# Mutating a nanobody against bacterial riboflavin kinase

Target, bacterial riboflavin kinase: MSDWIQVKGSVKKGHGVASGKSGDPRFPKGTIAMQKPLFAEQGLDISGYFLGTINVSIYPYRYEIEKPKYTFRDIKWAKEEPAEDFSFFDCRIILNSGEKFEGLVYYPHPETKPEHFQEPEVLEIMTPFIQDLKYEDEVVLELDRRQIEIHKS

Starting nanobody, numbered sequentially like the target: QVQLQESGGGLVQAGGSLRLSCAAAGRTFSIKAMGWFRQAPGKEREFVGTMQLVDDTTYYADSVKGRFIISRDNAKNTVYLQMNSLKPEDTAVYYCAATEDEGNPGLDYDYWGQGTQVTVSS

Predicted structure:
Amino acid sequence: MSDWIQVKGSVKKGHGVASGKSGDPRFPKGTIAMQKPLFAEQGLDISGYFLGTINVSIYPYRYEIEKPKYTFRDIKWAKEEPAEDFSFFDCRIILNSGEKFEGLVYYPHPETKPEHFQEPEVLEIMTPFIQDLKYEDEVVLELDRRQIEIHKS
Amino acid sequence: QVQLQESGGGLVQAGGSLRLSCAAAGRTFSIKAMGWFRQAPGKEREFVGTMQLVDDTTYYADSVKGRFIISRDNAKNTVYLQMNSLKPEDTAVYYCAATEDEGNPGLDYDYWGQGTQVTVSS
């Protein structure tokens, strides 16, 4: 039996490249798009997902990984970057309308690249394209407690 | 900074077709997606469709799916909206928009054109 828990969150704009800093030479094609074929080689096909993530803050709660659904190590997705480790966790995102989407939490491991360090209250969610989503929207995340722990900080 | 300029709007009879163009100028190499929105009088702006520039994958609102086609000319930094089987309900100001964000923001785009009027008469 799955051990689903619900946590309230709010949609946030990403901080890394979200400022619109033009010409970031590290990511000319977009990060997820460059990683997609490598994840497919490892057995995770993300063809049904939008090539990007939804940032969701669960403040004042925090997360810690437990036993990810997928973990891929030593992924060399960009010439200019060292190889990285990635983990993925089952999730669902529920909009205020009640509409529910199946997704995955996307987690680049901070120990393989500090620049990809995620704040402990912000989850990056991969879903199909959601056209009626705006920054600061309230959402509910469903997460599997066997894969990821949620704590009040 | 990116500037967007729409063109191709006008008056067309129901059942007809029209092609809108959006030319991007400025620092265009950082754009990750370009899309189309529309706003009818007295209504909120609504999503029409978008294209991810990395692989030309397109997404459309249900109301236009199968009738509208987004395409581009990468050499000219231009995105097109081919609108077929037009209905009076498609009457609106059509806006081109672009984003540098890799996220899945839905409606939150960084740059906007001035809009071009499309009027579909019965």
């Amino acid at each position: 039996m799955s051990d689903w828990i619900q946590v309230k969150g709010s949609v946030k704009k990403g901080h890394g490249v979200a400022s619109g800093k033009s010409g970031d030479p590290r990511f000319p094609k977009g990060t997820i798009a460059m990683q997609k074929p490598l994840f497919a080689e490892q057995g995770l096909d993300i063809s049904g997902y939008f090539l990007g993530t939804i940032n969701v803050s669960i403040y004042p709660y925090r997360y810690e990984i437990e036993k990810p659904k997928y973990t891929f190590r030593d992924i060399k997705w960009a010439k200019e970057e060292p190889a990285e480790d990635f983990s993925f966790f089952d999730c669902r995102i529920i909009l205020n309308s009640g509409e529910k989407f199946e997704g995955l939490v996307y987690y680049p491991h901070p120990e393989t690249k500090p620049e990809h360090f995620q704040e402990p209250e912000v989850l990056e969610i991969m879903t199909p394209f959601i056209q009626d989503l705006k920054y600061e929207d309230e959402v509910v995340l469903e997460l599997d407690r066997r894969q990821i722990e949620i704590h009040k900080s | 900074q990116v500037q967007l300029q729409e063109s191709g709007g006008g008056l067309v009879q129901a059942g007809g077709s029209l092609r809108l163009s959006c030319a991007a100028a400025g620092r265009t190499f950082s754009i990750k997606a370009m899309g189309w929105f529309r706003q009818a009088p007295g209504k909120e702006r609504e999503f029409v469709g978008t294209m991810q520039l990395v692989d030309d994958t397109t997404y459309y609102a249900d109301s236009v799916k199968g009738r509208f086609i987004i395409s581009r000319d990468n050499a000219k930094n231009t995105v097109y909206l081919q609108m077929n089987s037009l209905k009076p309900e498609d009457t609106a100001v059509y806006y081109c928009a672009a984003t540098e964000d890799e996220g899945n923001p839905g409606l939150d785009y960084d740059y906007w054109g001035q809009g071009t009027q499309v009027t579909v008469s019965s």

Every structure and binding effect described here is computed, not measured.

## 1. Ser30→Ala + Asp108→Asn

In the nanobody, Ser30 of CDR1 has no lasting target contact, while Asp108 of CDR3 rests against target Tyr135 and hydrogen-bonds to its backbone. What happens when both change?

Predicted binding is greatly improved, and this mutant becomes the best design so far. Asn108 keeps the old contacts, adds a hydrogen bond to the target's Leu133 backbone and packs against its Lys134. Ala30 grazes target Ser22 and Gly23, and nanobody Thr50 and Leu107 gain packing. Unlike a carboxylate, an amide can donate a hydrogen bond, which may help, though neither mutation is tested alone.

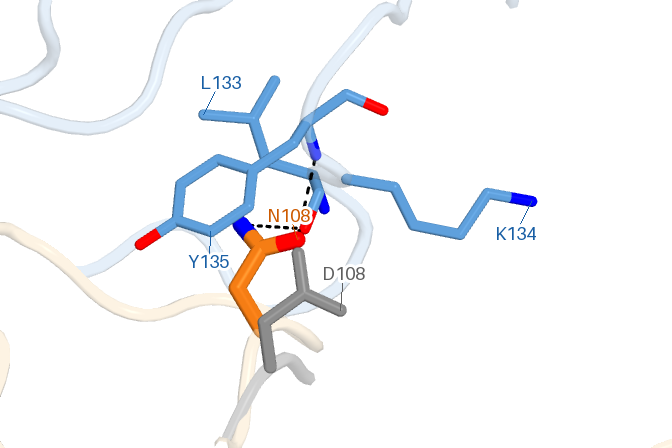
Asp108→Asn beside target Leu133, Lys134 and Tyr135, with the old side chain gray, the new one orange and target residues blue. Only one of the repeated predictions is pictured each time, with dashes for its possible hydrogen bonds; the description keeps to bonds found in a majority of the models.

## 2. Leu107→Ile

Leu107 in CDR3 lies against target Gln131, Asp132 and Lys134, and hydrogen-bonds backbone to backbone with target Leu133. How does its isomer compare?

Predicted binding is reduced, so leucine stays. Ile107 touches target Leu133 and Lys134 without the backbone bond, and nanobody Glu102 loses a hydrogen bond to target Thr31. Branching next to the backbone may hinder the pairing of the chains.

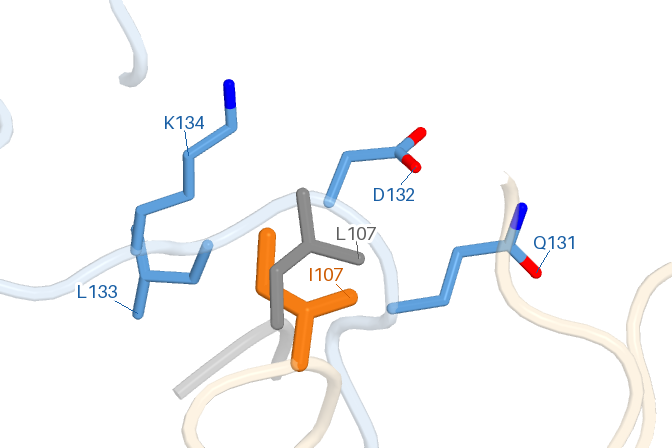
Leu107→Ile beside target Gln131 through Lys134.

## 3. Lys32→Asn + Asn108→Asp

Lys32 in CDR1 brushes target Ser22 and Pro28, while Asn108 in CDR3 bonds to the target backbone at Leu133 and Tyr135. What follows from replacing both?

The pair is computed to be unfavorable and is dropped. Asn32 skims target Ser22, and Asp108 only packs against target Tyr135. The lost hydrogen bonds fit a preference for the amide at 108, although position 32 may contribute.

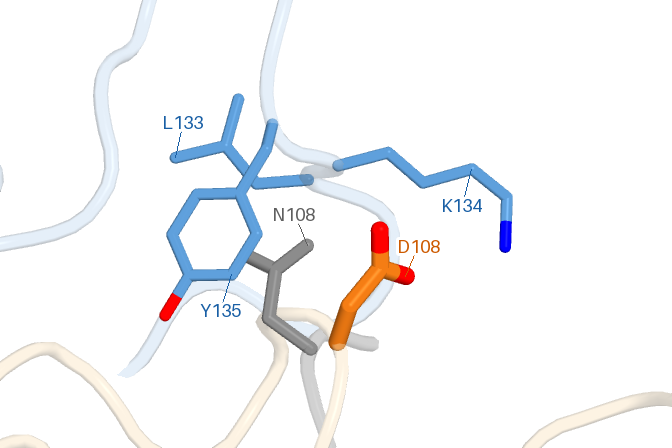
Asn108→Asp beside target Leu133, Lys134 and Tyr135.

## 4. Gly106→Val

Gly106 in CDR3 lightly touches target Phe129, Ile130, Gln131 and Leu133. What does a small hydrophobic side chain do here?

It is predicted to weaken binding greatly, and glycine stays. Val106 only grazes target Leu133, and nanobody Leu107 loses its packing against target Gln131. The loop probably needs glycine's small size or backbone freedom to lie close to the target.

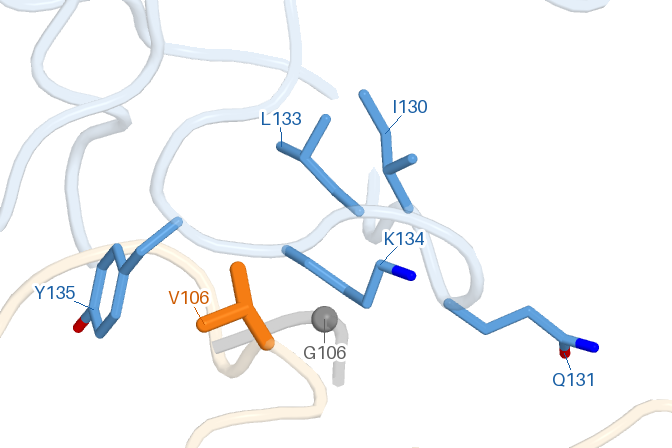
Gly106→Val beside target Ile130 through Tyr135.

## 5. Lys32→Leu

Nanobody Lys32 makes glancing contact with target Ser22 and Pro28. What if it becomes nonpolar?

Predicted binding is essentially unchanged, and the mutation is not kept. Leu32 just brushes target Ser22, and the positive charge seems to matter little.

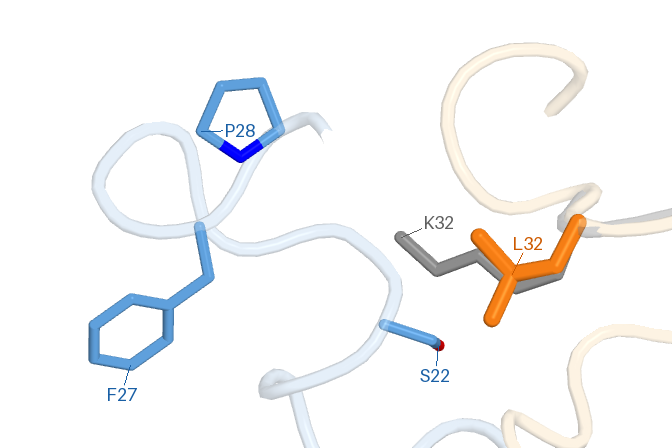
Lys32→Leu near target Ser22, Phe27 and Pro28.

## 6. Thr50→Val + Gly106→Arg

Thr50 in CDR2 packs against target Phe129, which nanobody Gly106 also skims. How does this pair fare?

It is computed to be highly unfavorable and is discarded. Val50 still meets target Phe129, Arg106 reaches target Tyr135, and nanobody Glu102 loses a hydrogen bond to target Thr31. Crowding at 106 would agree with mutant 4, but the effect of Val50 cannot be separated.

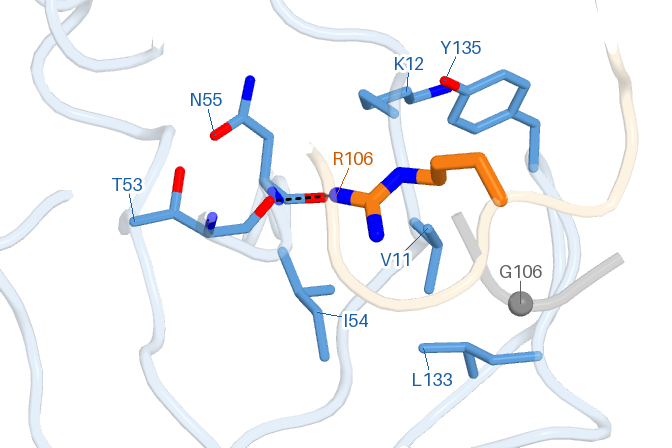
Gly106→Arg among target residues including Thr53, Ile54, Leu133 and Tyr135.

## 7. Leu107→Met + Asn108→Leu

These CDR3 neighbors both hydrogen-bond to the target backbone and pack along its Gln131 to Tyr135 stretch. What comes of changing them together?

Predicted binding is much reduced, and neither mutation is kept. Both new residues pack along that stretch and bond backbone to backbone with target Leu133, while nanobody Glu100 and Asp101 gain contacts. The hydrogen bond to target Tyr135 disappears, however. Losing the amide may outweigh the gains, though methionine could share the blame.

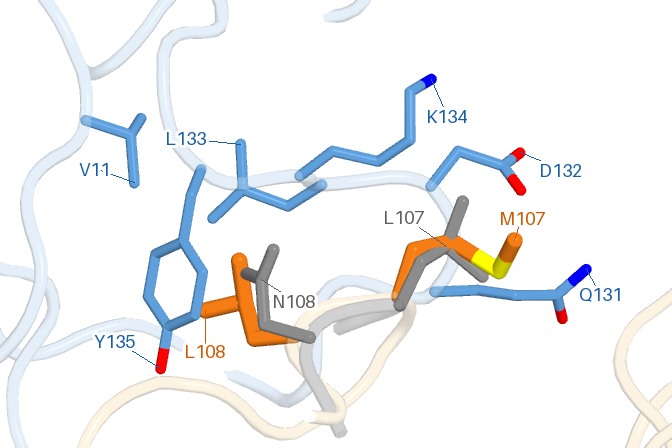
Leu107→Met + Asn108→Leu beside target Val11 and Gln131 through Tyr135.

## 8. Tyr59→Met + Glu102→His

Tyr59 in CDR2 sits against target Phe50 and Phe129, and Glu102 in CDR3 hydrogen-bonds to target Thr31. What is the effect of exchanging both?

The mutations are predicted to weaken binding greatly and are dropped. The nanobody cannot be placed reliably on the target, so no contacts explain the result. Loss of aromatic packing, of the hydrogen bond, or of both is plausible.

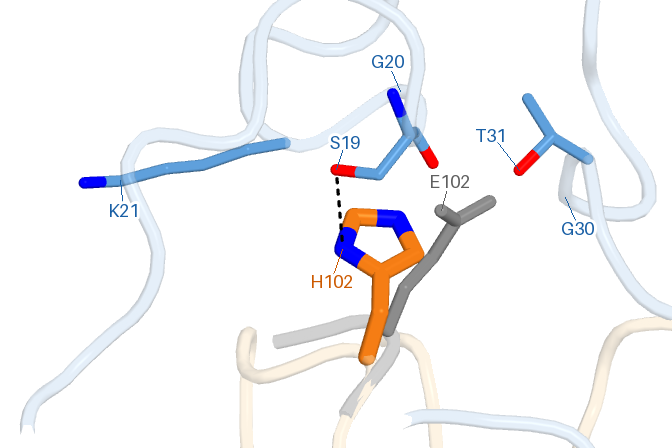
Glu102→His near target Ser19, Gly20, Lys21, Gly30 and Thr31.

## 9. Thr50→Glu + Gly103→Arg

Nanobody Thr50 rests on target Phe129, while Gly103 in CDR3 grazes target Phe50, Gly52 and Thr53. What do charged residues do at these sites?

They are computed to be strongly unfavorable, and the best design so far stands. No dependable binding geometry emerges. A charge beside a phenylalanine or bulk in place of glycine could each be costly.

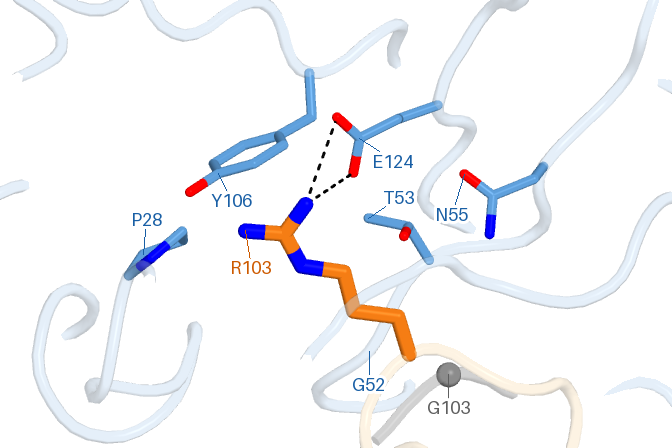
Gly103→Arg among target residues including Pro28, Gly52, Thr53 and Asn55.

## 10. Val54→Phe

Val54 in CDR2 touches Ala33 in a target helix. How does a larger hydrophobic residue compare?

Predicted binding is sharply reduced, so valine stays. Phe54 packs against target Lys29 as well as Ala33, so the contacts do not explain the loss. The rigid ring may be hard to accommodate.

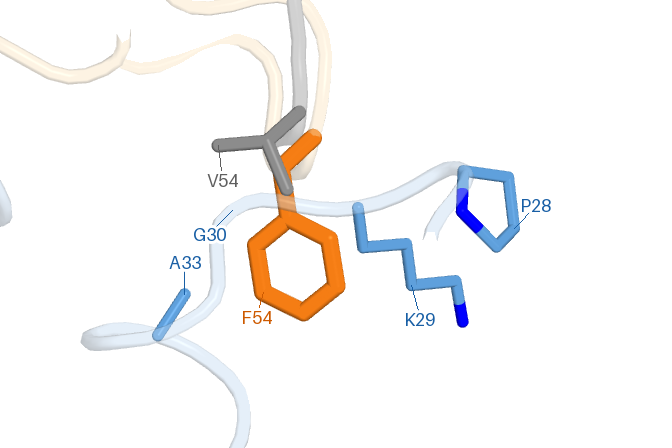
Val54→Phe beside target Pro28, Lys29, Gly30 and Ala33.

## 11. Lys32→Gly

Nanobody Lys32 still only skims target Ser22 and Pro28. What happens when its side chain is removed?

The mutation is predicted to strengthen binding and joins Ala30 and Asn108 in the best design so far. Gly32 has no persistent target contact, but nanobody Ile31 now packs against target Lys29, and nanobody Asp101 forms a salt bridge with target Lys13. Since leucine made little difference, the benefit probably comes from less bulk or more flexibility, letting nearby residues settle.

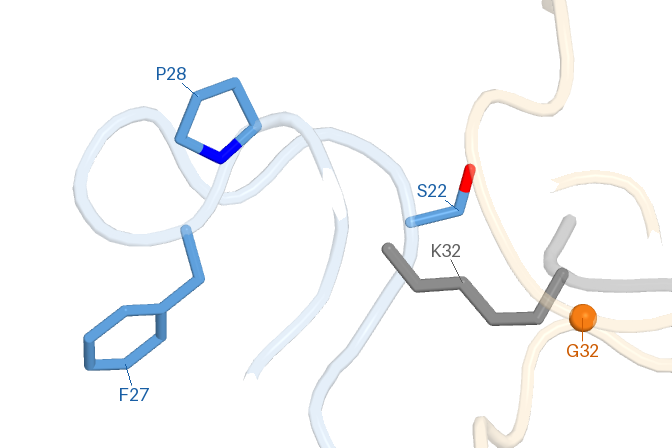
Lys32→Gly near target Ser22, Phe27 and Pro28.

## 12. Tyr59→Trp + Asn104→Leu

Nanobody Tyr59 and Asn104 both contact target Phe50 and Phe129. Asn104, in CDR3, also touches target Ile54 and hydrogen-bonds to the target backbone at Thr53 and Pro128. How does a more hydrophobic pair fare?

Predicted binding is greatly reduced, and the pair is rejected. Trp59 keeps both aromatic partners, whereas Leu104 retains only target Phe50. Despite its nonpolar surroundings, position 104 may need a polar group to satisfy the target backbone, though tryptophan could also be costly.

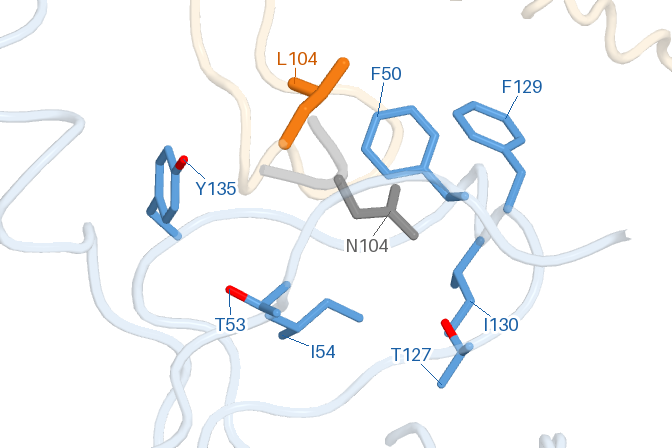
Asn104→Leu among target residues including Phe50, Thr53, Ile54 and Phe129.

## 13. Ile31→Glu + Leu107→Ile

Ile31 in CDR1 packs against target Gly20, Ser22 and Lys29, while nanobody Leu107 pairs with the target's Leu133 backbone and touches its neighbors. What does this combination do?

It is computed to be very unfavorable and is not kept. Glu31 touches only target Gly30, and Ile107 only target Lys134. Nanobody Asp101 and Glu102 also lose contacts. Isoleucine alone was unfavorable in mutant 2, and a charge at 31 may add to the cost.

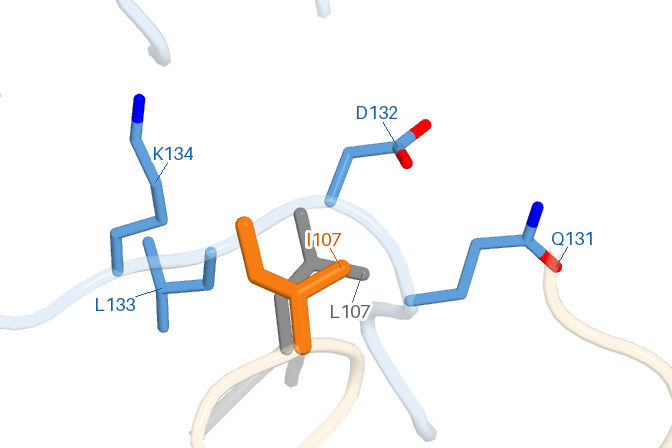
Leu107→Ile beside target Gln131, Asp132, Leu133 and Lys134.

## 14. Phe29→Gln + Asp101→Met

Phe29 in CDR1 now has no stable target contact, and Asp101 in CDR3 forms a salt bridge with target Lys13. What results from mutating both?

Binding is predicted to weaken substantially, so both are dropped. Gln29 brushes target Gly23, and Met101 packs against target Lys13 and Gly14. Nanobody Ala30 gains packing with target Ser22, while nanobody Ile31 loses target Lys29. Nonpolar contact may be a poor substitute for the charge pair, but neither mutation is isolated.

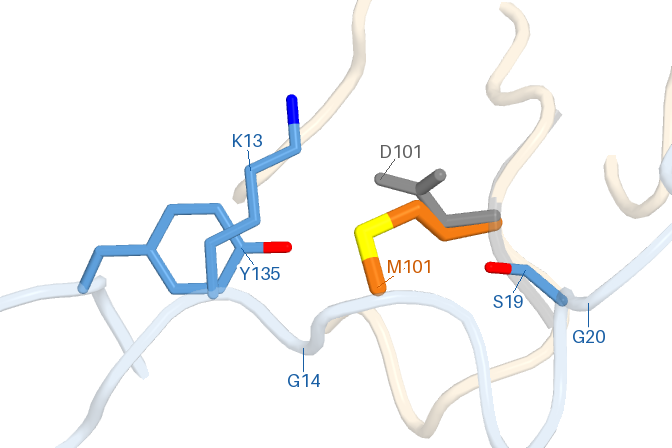
Asp101→Met near target Lys13, Gly14, Ser19, Gly20 and Tyr135.

## 15. Gly106→Tyr

Nanobody Gly106 lies lightly against target Phe129, Ile130, Gln131 and Leu133. What does an aromatic ring do here?

The mutation is computed to be highly unfavorable, and glycine remains. Tyr106 reaches target Ile54, but the nanobody shifts, and its Ile31, Asp101 and Glu102 lose contacts. Together with the valine and arginine mutants, this suggests little room for a side chain.

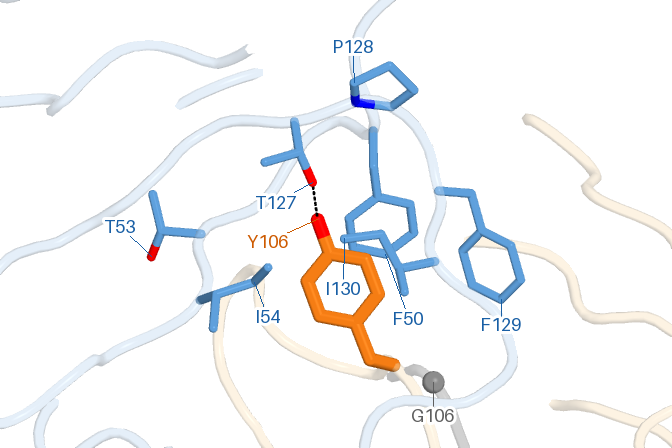
Gly106→Tyr among target Phe50, Thr53, Ile54 and Thr127 through Ile130.

## 16. Val54→Glu

Nanobody Val54 now touches target Lys29 and Ala33. What is the effect of an acidic residue?

Predicted binding is about the same, and valine is retained. Glu54 packs only against target Ala33. Nanobody Asn104 gains hydrogen bonds to target Thr127 and the Ile130 backbone but loses its packing against target Phe129. These changes may offset each other, and flexible glutamate perhaps fits where phenylalanine does not.

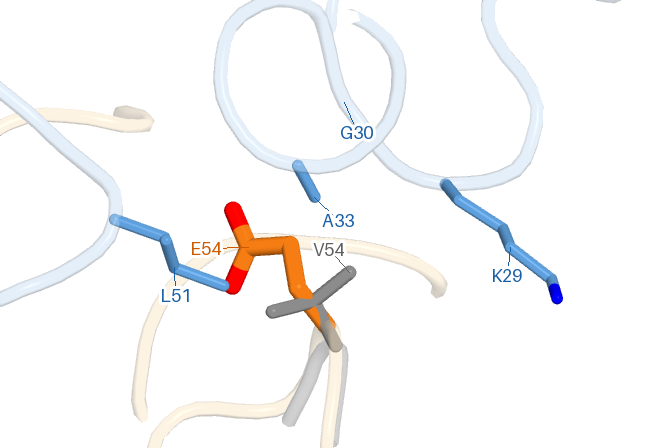
Val54→Glu beside target Lys29, Gly30, Ala33 and Leu51.

## 17. Phe29→Asp + Leu107→Gly

Nanobody Phe29 lacks a regular target partner, whereas its Leu107 lies against target Gln131, Asp132 and Lys134 and bonds to target Leu133. What happens when both shrink?

Predicted binding is greatly reduced, and neither mutation is kept. Asp29 grazes target Gly23. Gly107 forms backbone hydrogen bonds with target Gln131 and Leu133 but loses leucine's packing, and nanobody Ile31, Asp101 and Glu102 lose contacts. Backbone pairing alone may be insufficient at 107, although Asp29 could contribute.

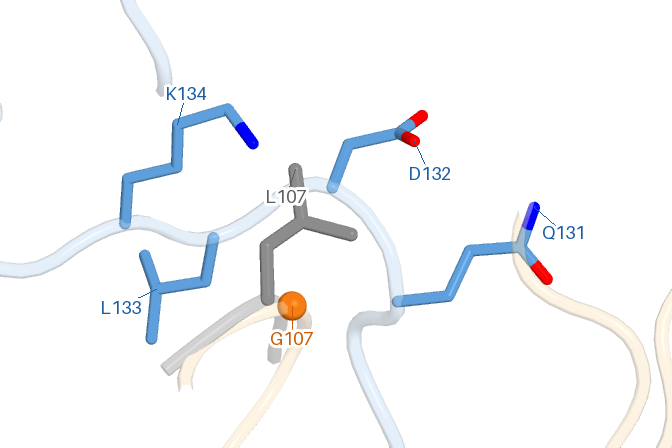
Leu107→Gly beside target Gln131 through Lys134.

## The final design and what the predictions favor

The best design overall is mutant 11, carrying Ser30→Ala + Lys32→Gly + Asp108→Asn. Its predicted binding is greatly improved over the start, and its interface is modelled with confidence.

Final sequence: QVQLQESGGGLVQAGGSLRLSCAAAGRTFAIGAMGWFRQAPGKEREFVGTMQLVDDTTYYADSVKGRFIISRDNAKNTVYLQMNSLKPEDTAVYYCAATEDEGNPGLNYDYWGQGTQVTVSS

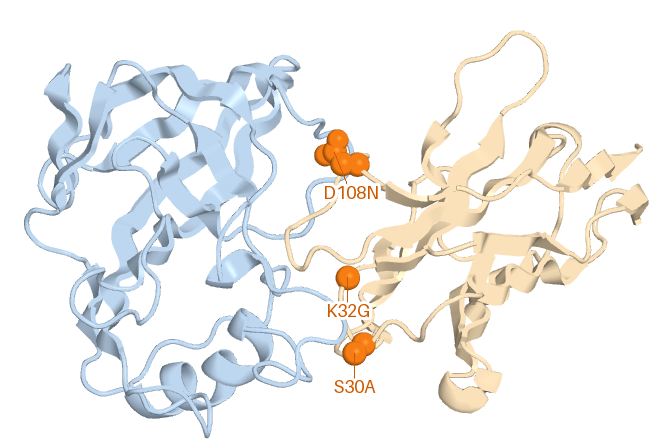
The whole final complex, with the target pale blue, the nanobody pale orange and side chains that differ from the start as orange spheres.

The predictions favor a binder whose CDR3 hydrogen-bonds to the backbone of the target's loops. In the nanobody, that means asparagine at 104 and 108, leucine at 107 for packing alongside backbone pairing, and glycine at 106 for a close approach. Acidic nanobody residues complete the polar contacts, with Asp101 and Asp110 pairing with target Lys13, and Glu102 bonding to target Thr31.

Nanobody Phe47, Thr50, Gln52, Tyr59 and Pro105 cover the target's aromatic patch at Phe50 and Phe129. In CDR1, the favored arrangement is a packing isoleucine at 31 next to glycine at 32.

The predictions most clearly disfavor a side chain at nanobody position 106, isoleucine at 107 and a bulky ring at 54. Replacing the amides at 104 and 108 or the acids at 101 and 102 also looks costly, though that evidence comes from paired mutations.